The target is 4a-hydroxytetrahydrobiopterin dehydratase from Parachlamydia acanthamoebae.

Target sequence: MDSQKGIKDLAQNDLSERAVVFQPLSKDQINHLILELGPNWSIDTTFTHIEKQLSFSNYMEGVDLVNWLARQAEEHNHHPDIYLGYKKMTLLLTTHNISALSLADFILAAKIEKYLSEHFN

Starting nanobody, numbered sequentially along the chain: QVQLQESGGGLVQAGGSLRLSCAASGSVSSIQITGWYRQAPGKLRELVAAILNDGYTSYADSVKGRFTISRDNAKNTVYLQMNSLKAEDTAVYYCNAFAAGSTKTQNYWGQGTQVTVSS

Predicted structure:
Amino acid sequence: MDSQKGIKDLAQNDLSERAVVFQPLSKDQINHLILELGPNWSIDTTFTHIEKQLSFSNYMEGVDLVNWLARQAEEHNHHPDIYLGYKKMTLLLTTHNISALSLADFILAAKIEKYLSEHFN
Amino acid sequence: QVQLQESGGGLVQAGGSLRLSCAASGSVSSIQITGWYRQAPGKLRELVAAILNDGYTSYADSVKGRFTISRDNAKNTVYLQMNSLKAEDTAVYYCNAFAAGSTKTQNYWGQGTQVTVSS
């Protein structure tokens, strides 16, 4: 895998088949990836997870995203934490079994960004 | 906790140059990434250039070779030198700081400075 590809190219990869994408990232690697992902993602102080907060024009947009995310998570065996409130959502991405961020978290984040651009603007 | 003030925008003829400045104040030691974004009317805000604490710089393809981002740590100021300006560079330019907060990073934005490139 070419580590120099942009995050958008990584969104097209199959998460579940690449063990290398579950290795822990350094702080410098995380900052490079978050820059490509965009300013609407945040990093926790221990550099173990990334977070996005969303608002929706109606409640069902959030439910639709939950259902789509659940299918992605089951297909790729990589599960975000999803907190759905009233027309709001918080997404937390981490690689639980290593207690760290991995490339898989950023690939899933990029897939989420593609979904949002296609459905919600 | 971080405040950003842009300056240096204005009207310039195509082929000309401008230098934008972004002065940071407040919790400046918490900044991990400083960047310049731009937004033209009816367009989405796009990343133009960024500089990380380790000195790494990144540029949008449309500005590579023409724009240079740099940092003066003594003044807590990041600069965007814009050379060979084109009409397509016309936009409001925003400074952004991606900075550590108490539990997670946060984004801080300046108010924006208009750059207008005339033919």

All structures and binding changes here are computed predictions, not measurements.

## Round 1: Leucine at 98

Predicted binding drops after p.Phe98Leu. In the binder's CDR3 loop, Phe98 rests against the target's Ile34, Ser42 and Ile43. The smaller leucine only grazes target Ile34 and Trp41, suggesting that it underfills the site.

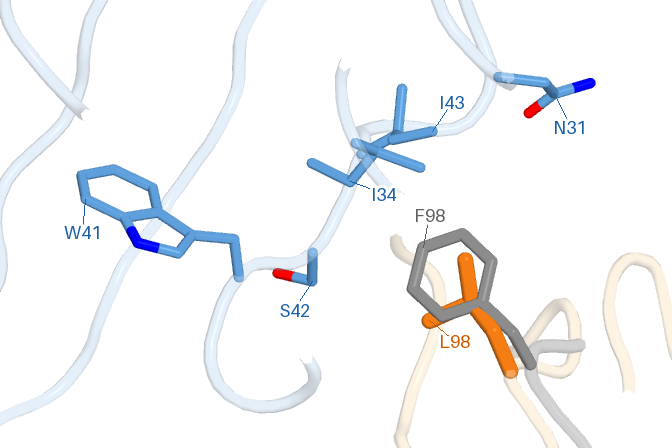
The p.Phe98Leu mutation near target Ile34, Trp41 and Ile43, with the old side chain gray, the new one orange and target residues blue. Each close-up shows one of several predicted models, with close polar atoms joined by dashes; only those that persist from model to model count as bonds in the text.

## Round 2: Tyrosine at 98

Predicted affinity following p.Phe98Tyr turns out higher, making this the new baseline. Tyrosine keeps the aromatic ring against target Ile34 and Ile43, reaches Pro39 and hydrogen-bonds to the Trp41 backbone. Its added hydroxyl plausibly anchors the ring.

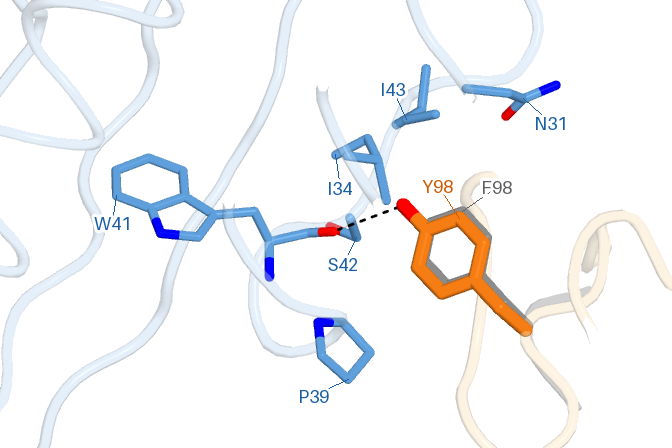
The p.Phe98Tyr mutation near target Ile34, Pro39, Trp41 and Ile43.

## Round 3: Glutamate at 56

With p.Tyr56Glu in place, the binder falls far below the baseline in predicted binding. Tyr56, in CDR2, lies against the target's His32. The glutamate variant cannot be placed reliably, so the lost ring is only a possible explanation.

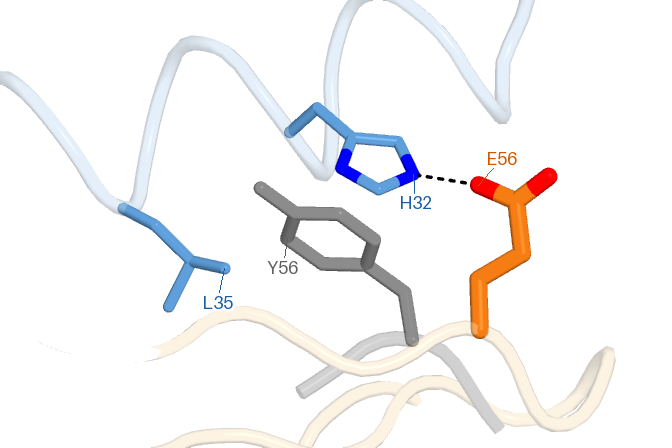
The p.Tyr56Glu mutation near target His32 and Leu35.

## Round 4: Histidine at 33, lysine at 59

The model predicts improved binding for p.Ile33His with p.Tyr59Lys, and both join the baseline. In CDR1, His33 touches target Leu35 as isoleucine did, while neither residue at CDR2 position 59 makes a lasting contact. Nearby, binder Leu52 gains contact with target Leu35, and binder Ser58 hydrogen-bonds to target Glu36. Neither mutation can take the credit alone.

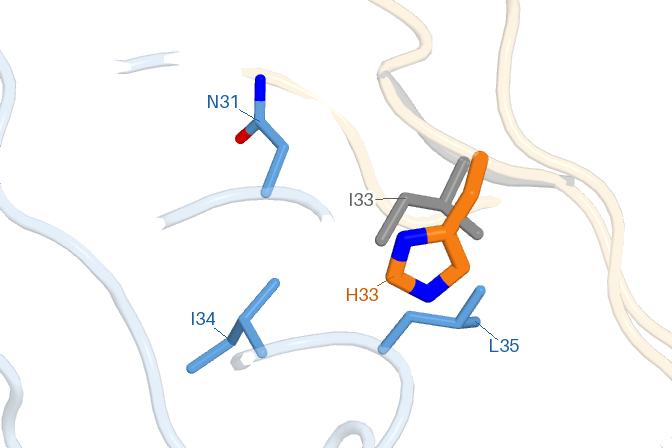
The p.Ile33His mutation near target Asn31, Ile34 and Leu35.

## Round 5: Tryptophan at 56

Our model suggests that p.Tyr56Trp hinders recognition of the target. Tryptophan covers target His32 and Leu35, as tyrosine now does, but binder Ser58 loses its hydrogen bond to target Glu36. The bulkier ring may disturb its neighbor.

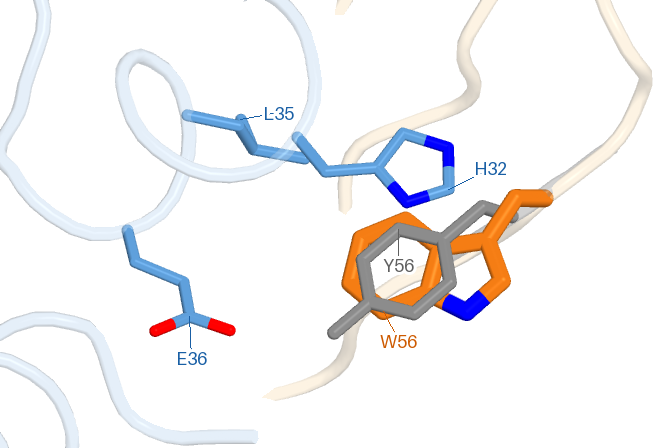
The p.Tyr56Trp mutation near target His32, Leu35 and Glu36.

## Round 6: Valine at 52

Against the baseline, p.Leu52Val ranks higher for predicted binding and is carried forward. This CDR2 leucine touches target Asn31, His32 and Leu35, whereas valine touches only His32. However, binder Asp54 now settles against that histidine, and binder Gln32 hydrogen-bonds to target Asn31. A shorter side chain may let the surrounding residues fit better.

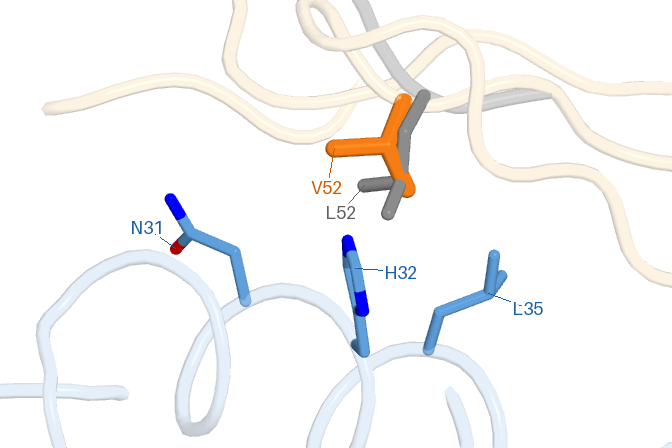
The p.Leu52Val mutation near target Asn31, His32 and Leu35.

## Round 7: Valine at 59

Predicted binding is essentially unchanged after p.Lys59Val, so lysine stays. The binder's Lys59 only brushes target Met1, and valine makes no lasting contact, consistent with a peripheral position.

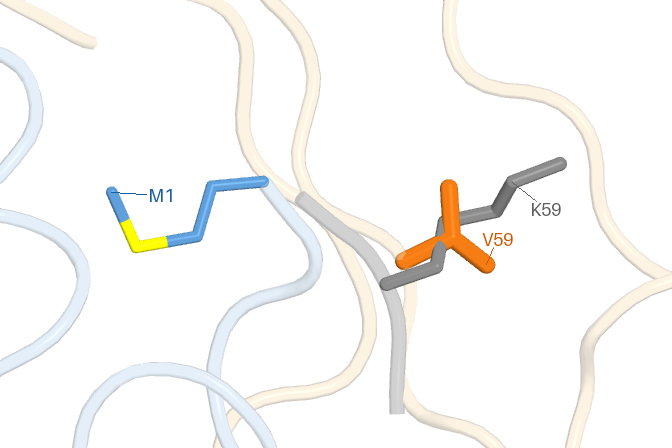
The p.Lys59Val mutation near target Met1.

## Round 8: Isoleucine at 52

Modelled affinity following p.Val52Ile turns out lower. Isoleucine keeps the contact with target His32 and adds Leu35, but binder Asp54 no longer nestles against the histidine. Leucine showed the same pattern, suggesting that extra bulk here costs a more useful contact next door.

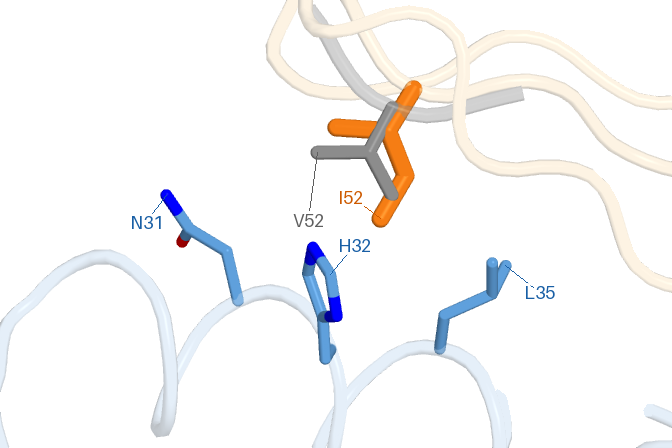
The p.Val52Ile mutation near target His32 and Leu35.

## Round 9: Lysine at 98, isoleucine at 104

With p.Tyr98Lys and p.Lys104Ile in place, the binder is predicted to underperform the baseline badly. Lys98 hydrogen-bonds to the target backbone at Pro39 and Trp41 but gives up tyrosine's contact with Ile34. Also in CDR3, Ile104 touches more target residues than lysine did, yet loses the salt bridge to Glu51. Either loss could be responsible.

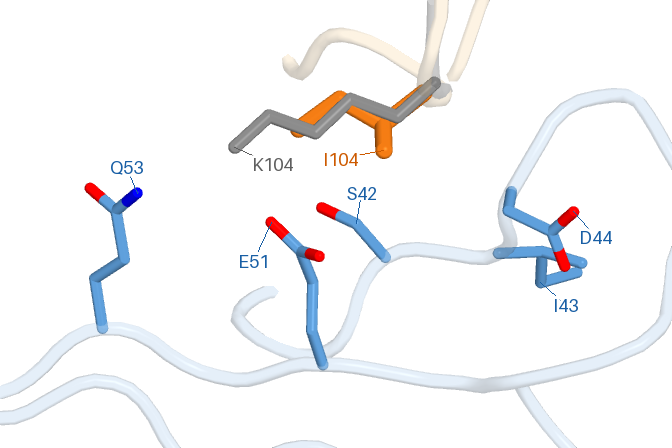
The p.Lys104Ile mutation near target Ser42, Ile43, Asp44 and Glu51.

## Round 10: Asparagine at 54, valine at 104

For p.Asp54Asn with p.Lys104Val, the model predicts severely impaired binding. In the baseline, CDR2's Asp54 hydrogen-bonds to target His32, and Lys104 pairs with target Glu51. The double mutation removes both charges and leaves no dependable model of the complex, so its effects cannot be separated here.

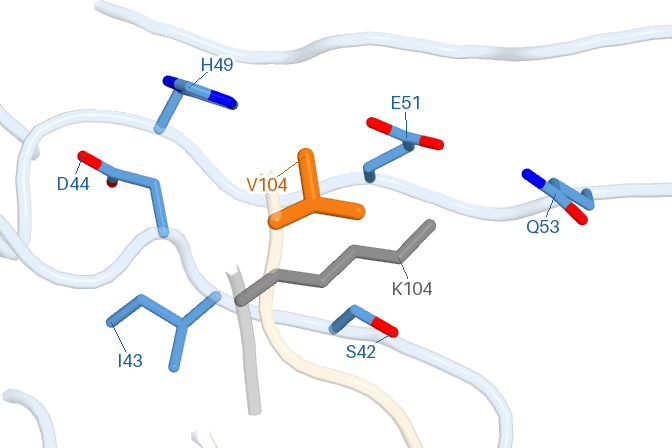
The p.Lys104Val mutation near target Ser42, Asp44 and Glu51.

## Round 11: Valine at 98

Our model suggests that p.Tyr98Val greatly hinders recognition. Valine loses both the contact with target Ile34 and the hydrogen bond to the Trp41 backbone, probably because it is too short. Binder Gln32 and Tyr56 also lose their hydrogen bonds to target Asn31 and Glu36, respectively.

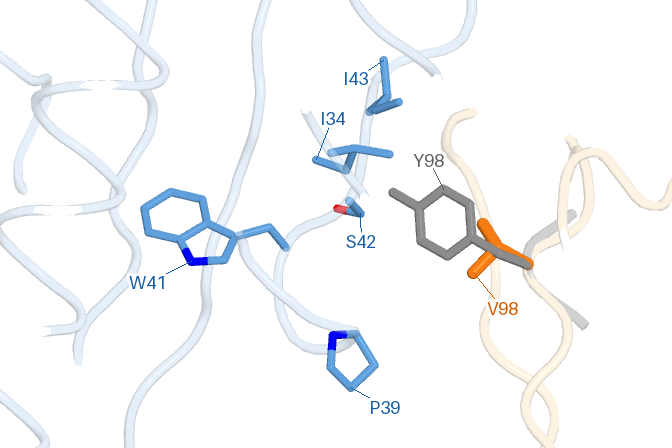
The p.Tyr98Val mutation near target Ile34 and Trp41.

## Round 12: Histidine at 54

The p.Asp54His variant ranks far below the baseline for predicted binding. Binder Asp54 sits near the target's similarly charged Asp28, which looks unfavorable, but it also hydrogen-bonds to target His32. With histidine, the binder's placement becomes uncertain, hinting that this partnership outweighs any repulsion.

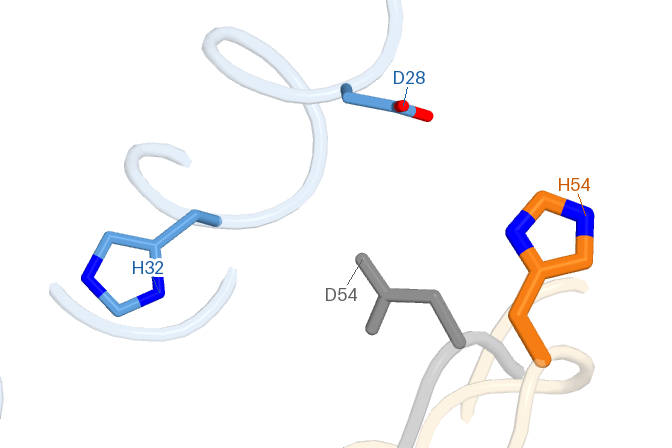
The p.Asp54His mutation near target Asp28 and His32.

## Round 13: Asparagine at 54

Predicted binding falls sharply after p.Asp54Asn, again without a trustworthy arrangement of the complex. Asparagine is nearly aspartate's size, so the negatively charged carboxylate facing target His32 appears to be what matters. This mutation alone could account for the drop in round 10.

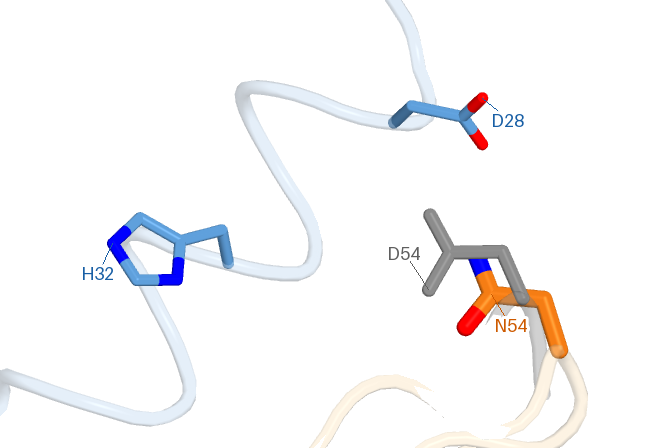
The p.Asp54Asn mutation near target Asp28 and His32.

## Round 14: Glutamine at 33

Computed affinity following p.His33Gln turns out lower. Both side chains touch target Leu35, and binder Tyr98 even gains contacts with target Pro39 and Ile43. The contacts do not explain this result.

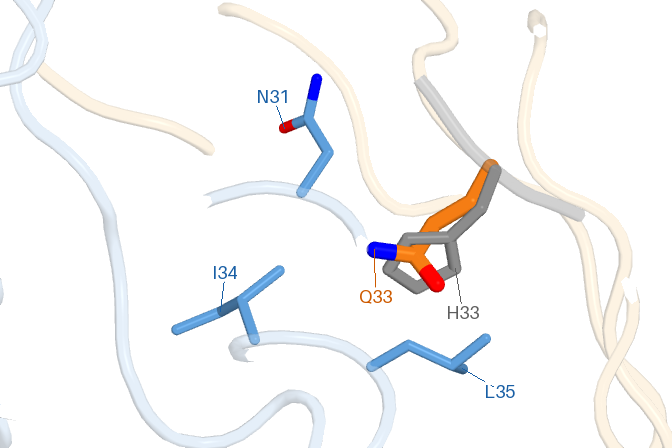
The p.His33Gln mutation near target Asn31, Ile34 and Leu35.

## Round 15: Glycine at 104

With p.Lys104Gly in place, predicted binding trails the baseline by a wide margin. Glycine gives up the contact with target Ser42 and the salt bridge to Glu51, and binder Thr103 loses its backbone hydrogen bond to target Thr45. Lost charge and a floppier loop may both contribute.

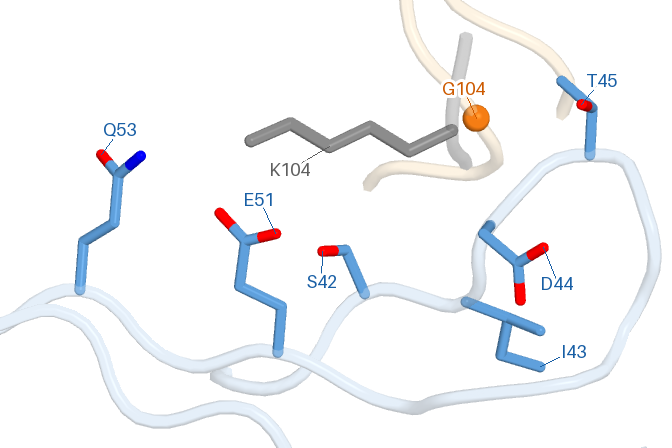
The p.Lys104Gly mutation near target Ser42, Thr45 and Glu51.

## Round 16: Arginine at 104

The model predicts essentially unaltered binding for p.Lys104Arg, and lysine is retained. Arginine preserves both the contact with target Ser42 and the salt bridge to Glu51. Either long, positively charged side chain seems to serve.

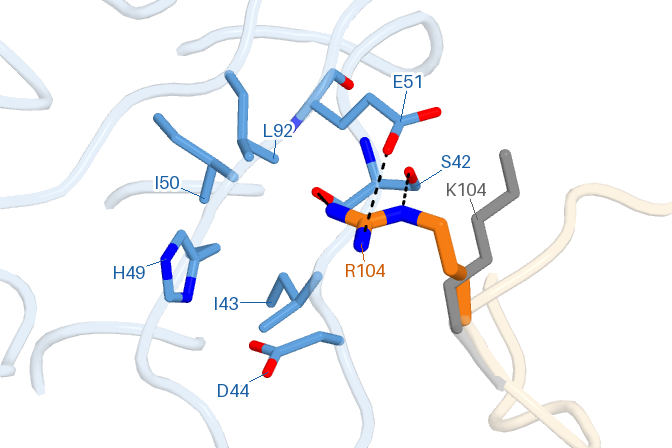
The p.Lys104Arg mutation near target Ser42 and Glu51.

## Round 17: Glutamine at 58

Our model suggests that p.Ser58Gln weakens recognition. Both residues at this CDR2 position touch target Leu35, but only serine hydrogen-bonds to Glu36. Glutamine may be too long to line up the same bond.

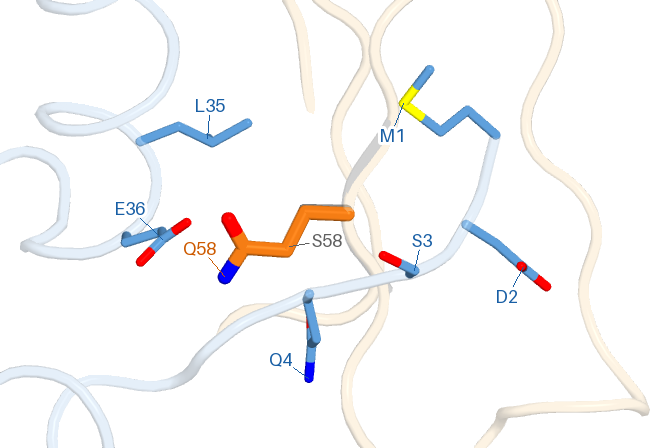
The p.Ser58Gln mutation near target Leu35 and Glu36.

## Round 18: Leucine in place of Tyr98

Compared with the baseline, p.Tyr98Leu ranks lower for predicted binding. Leucine only skims target Ile34 and cannot supply tyrosine's hydrogen bond to the Trp41 backbone. As in round 1, it seems a poor stand-in for an aromatic ring.

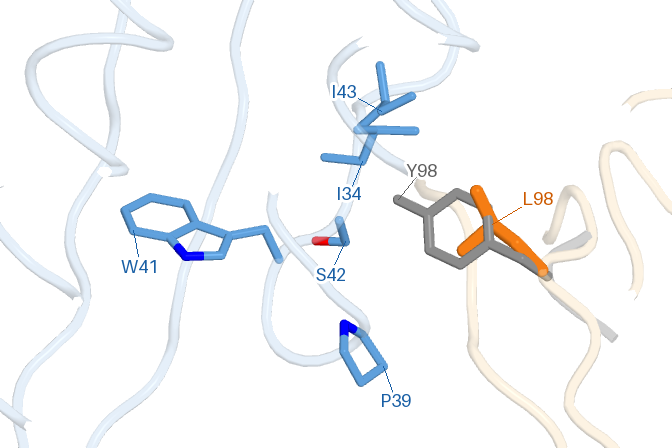
The p.Tyr98Leu mutation near target Ile34 and Trp41.

## What this target wants

The best design is the baseline from round 6, carrying p.Ile33His, p.Leu52Val, p.Tyr59Lys and p.Phe98Tyr. It is predicted to bind far better than the starting nanobody, with a confidently modelled interface.

Final sequence: QVQLQESGGGLVQAGGSLRLSCAASGSVSSIQHTGWYRQAPGKLRELVAAIVNDGYTSKADSVKGRFTISRDNAKNTVYLQMNSLKAEDTAVYYCNAYAAGSTKTQNYWGQGTQVTVSS

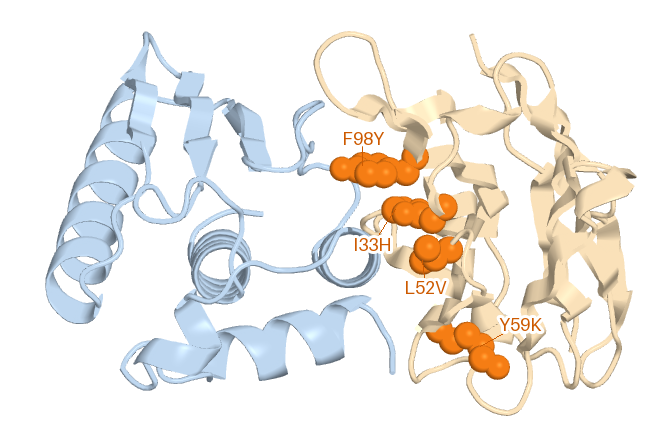
The final complex, with the target pale blue, the binder pale orange and side chains that differ from the start as orange spheres.

Along the target helix bearing His32, Leu35 and Glu36, the predictions favor a closely fitted CDR2: compact valine at 52, aspartate at 54, tyrosine at 56 and serine at 58. Aspartate hydrogen-bonds to the target's His32, while tyrosine and serine both bond to its Glu36. In CDR1, histidine is preferred to glutamine at 33, for unclear reasons. Binder position 59 appears tolerant.

In CDR3, the predictions favor tyrosine at 98, combining a ring against target Ile34 with a hydrogen bond to the Trp41 backbone, and lysine or arginine at 104, opposite target Glu51. Binder Thr103, Thr105 and Asn107, none of them mutated, hydrogen-bond to the target backbone at Thr45, Ile43 and Pro39, respectively.

The predictions argue against extra bulk at binder positions 52, 56 and 58, glutamate at 56, aliphatic residues at 98 and loss of the charge at 104. They also disfavor replacing Asp54, even though it sits close to a like charge on the target.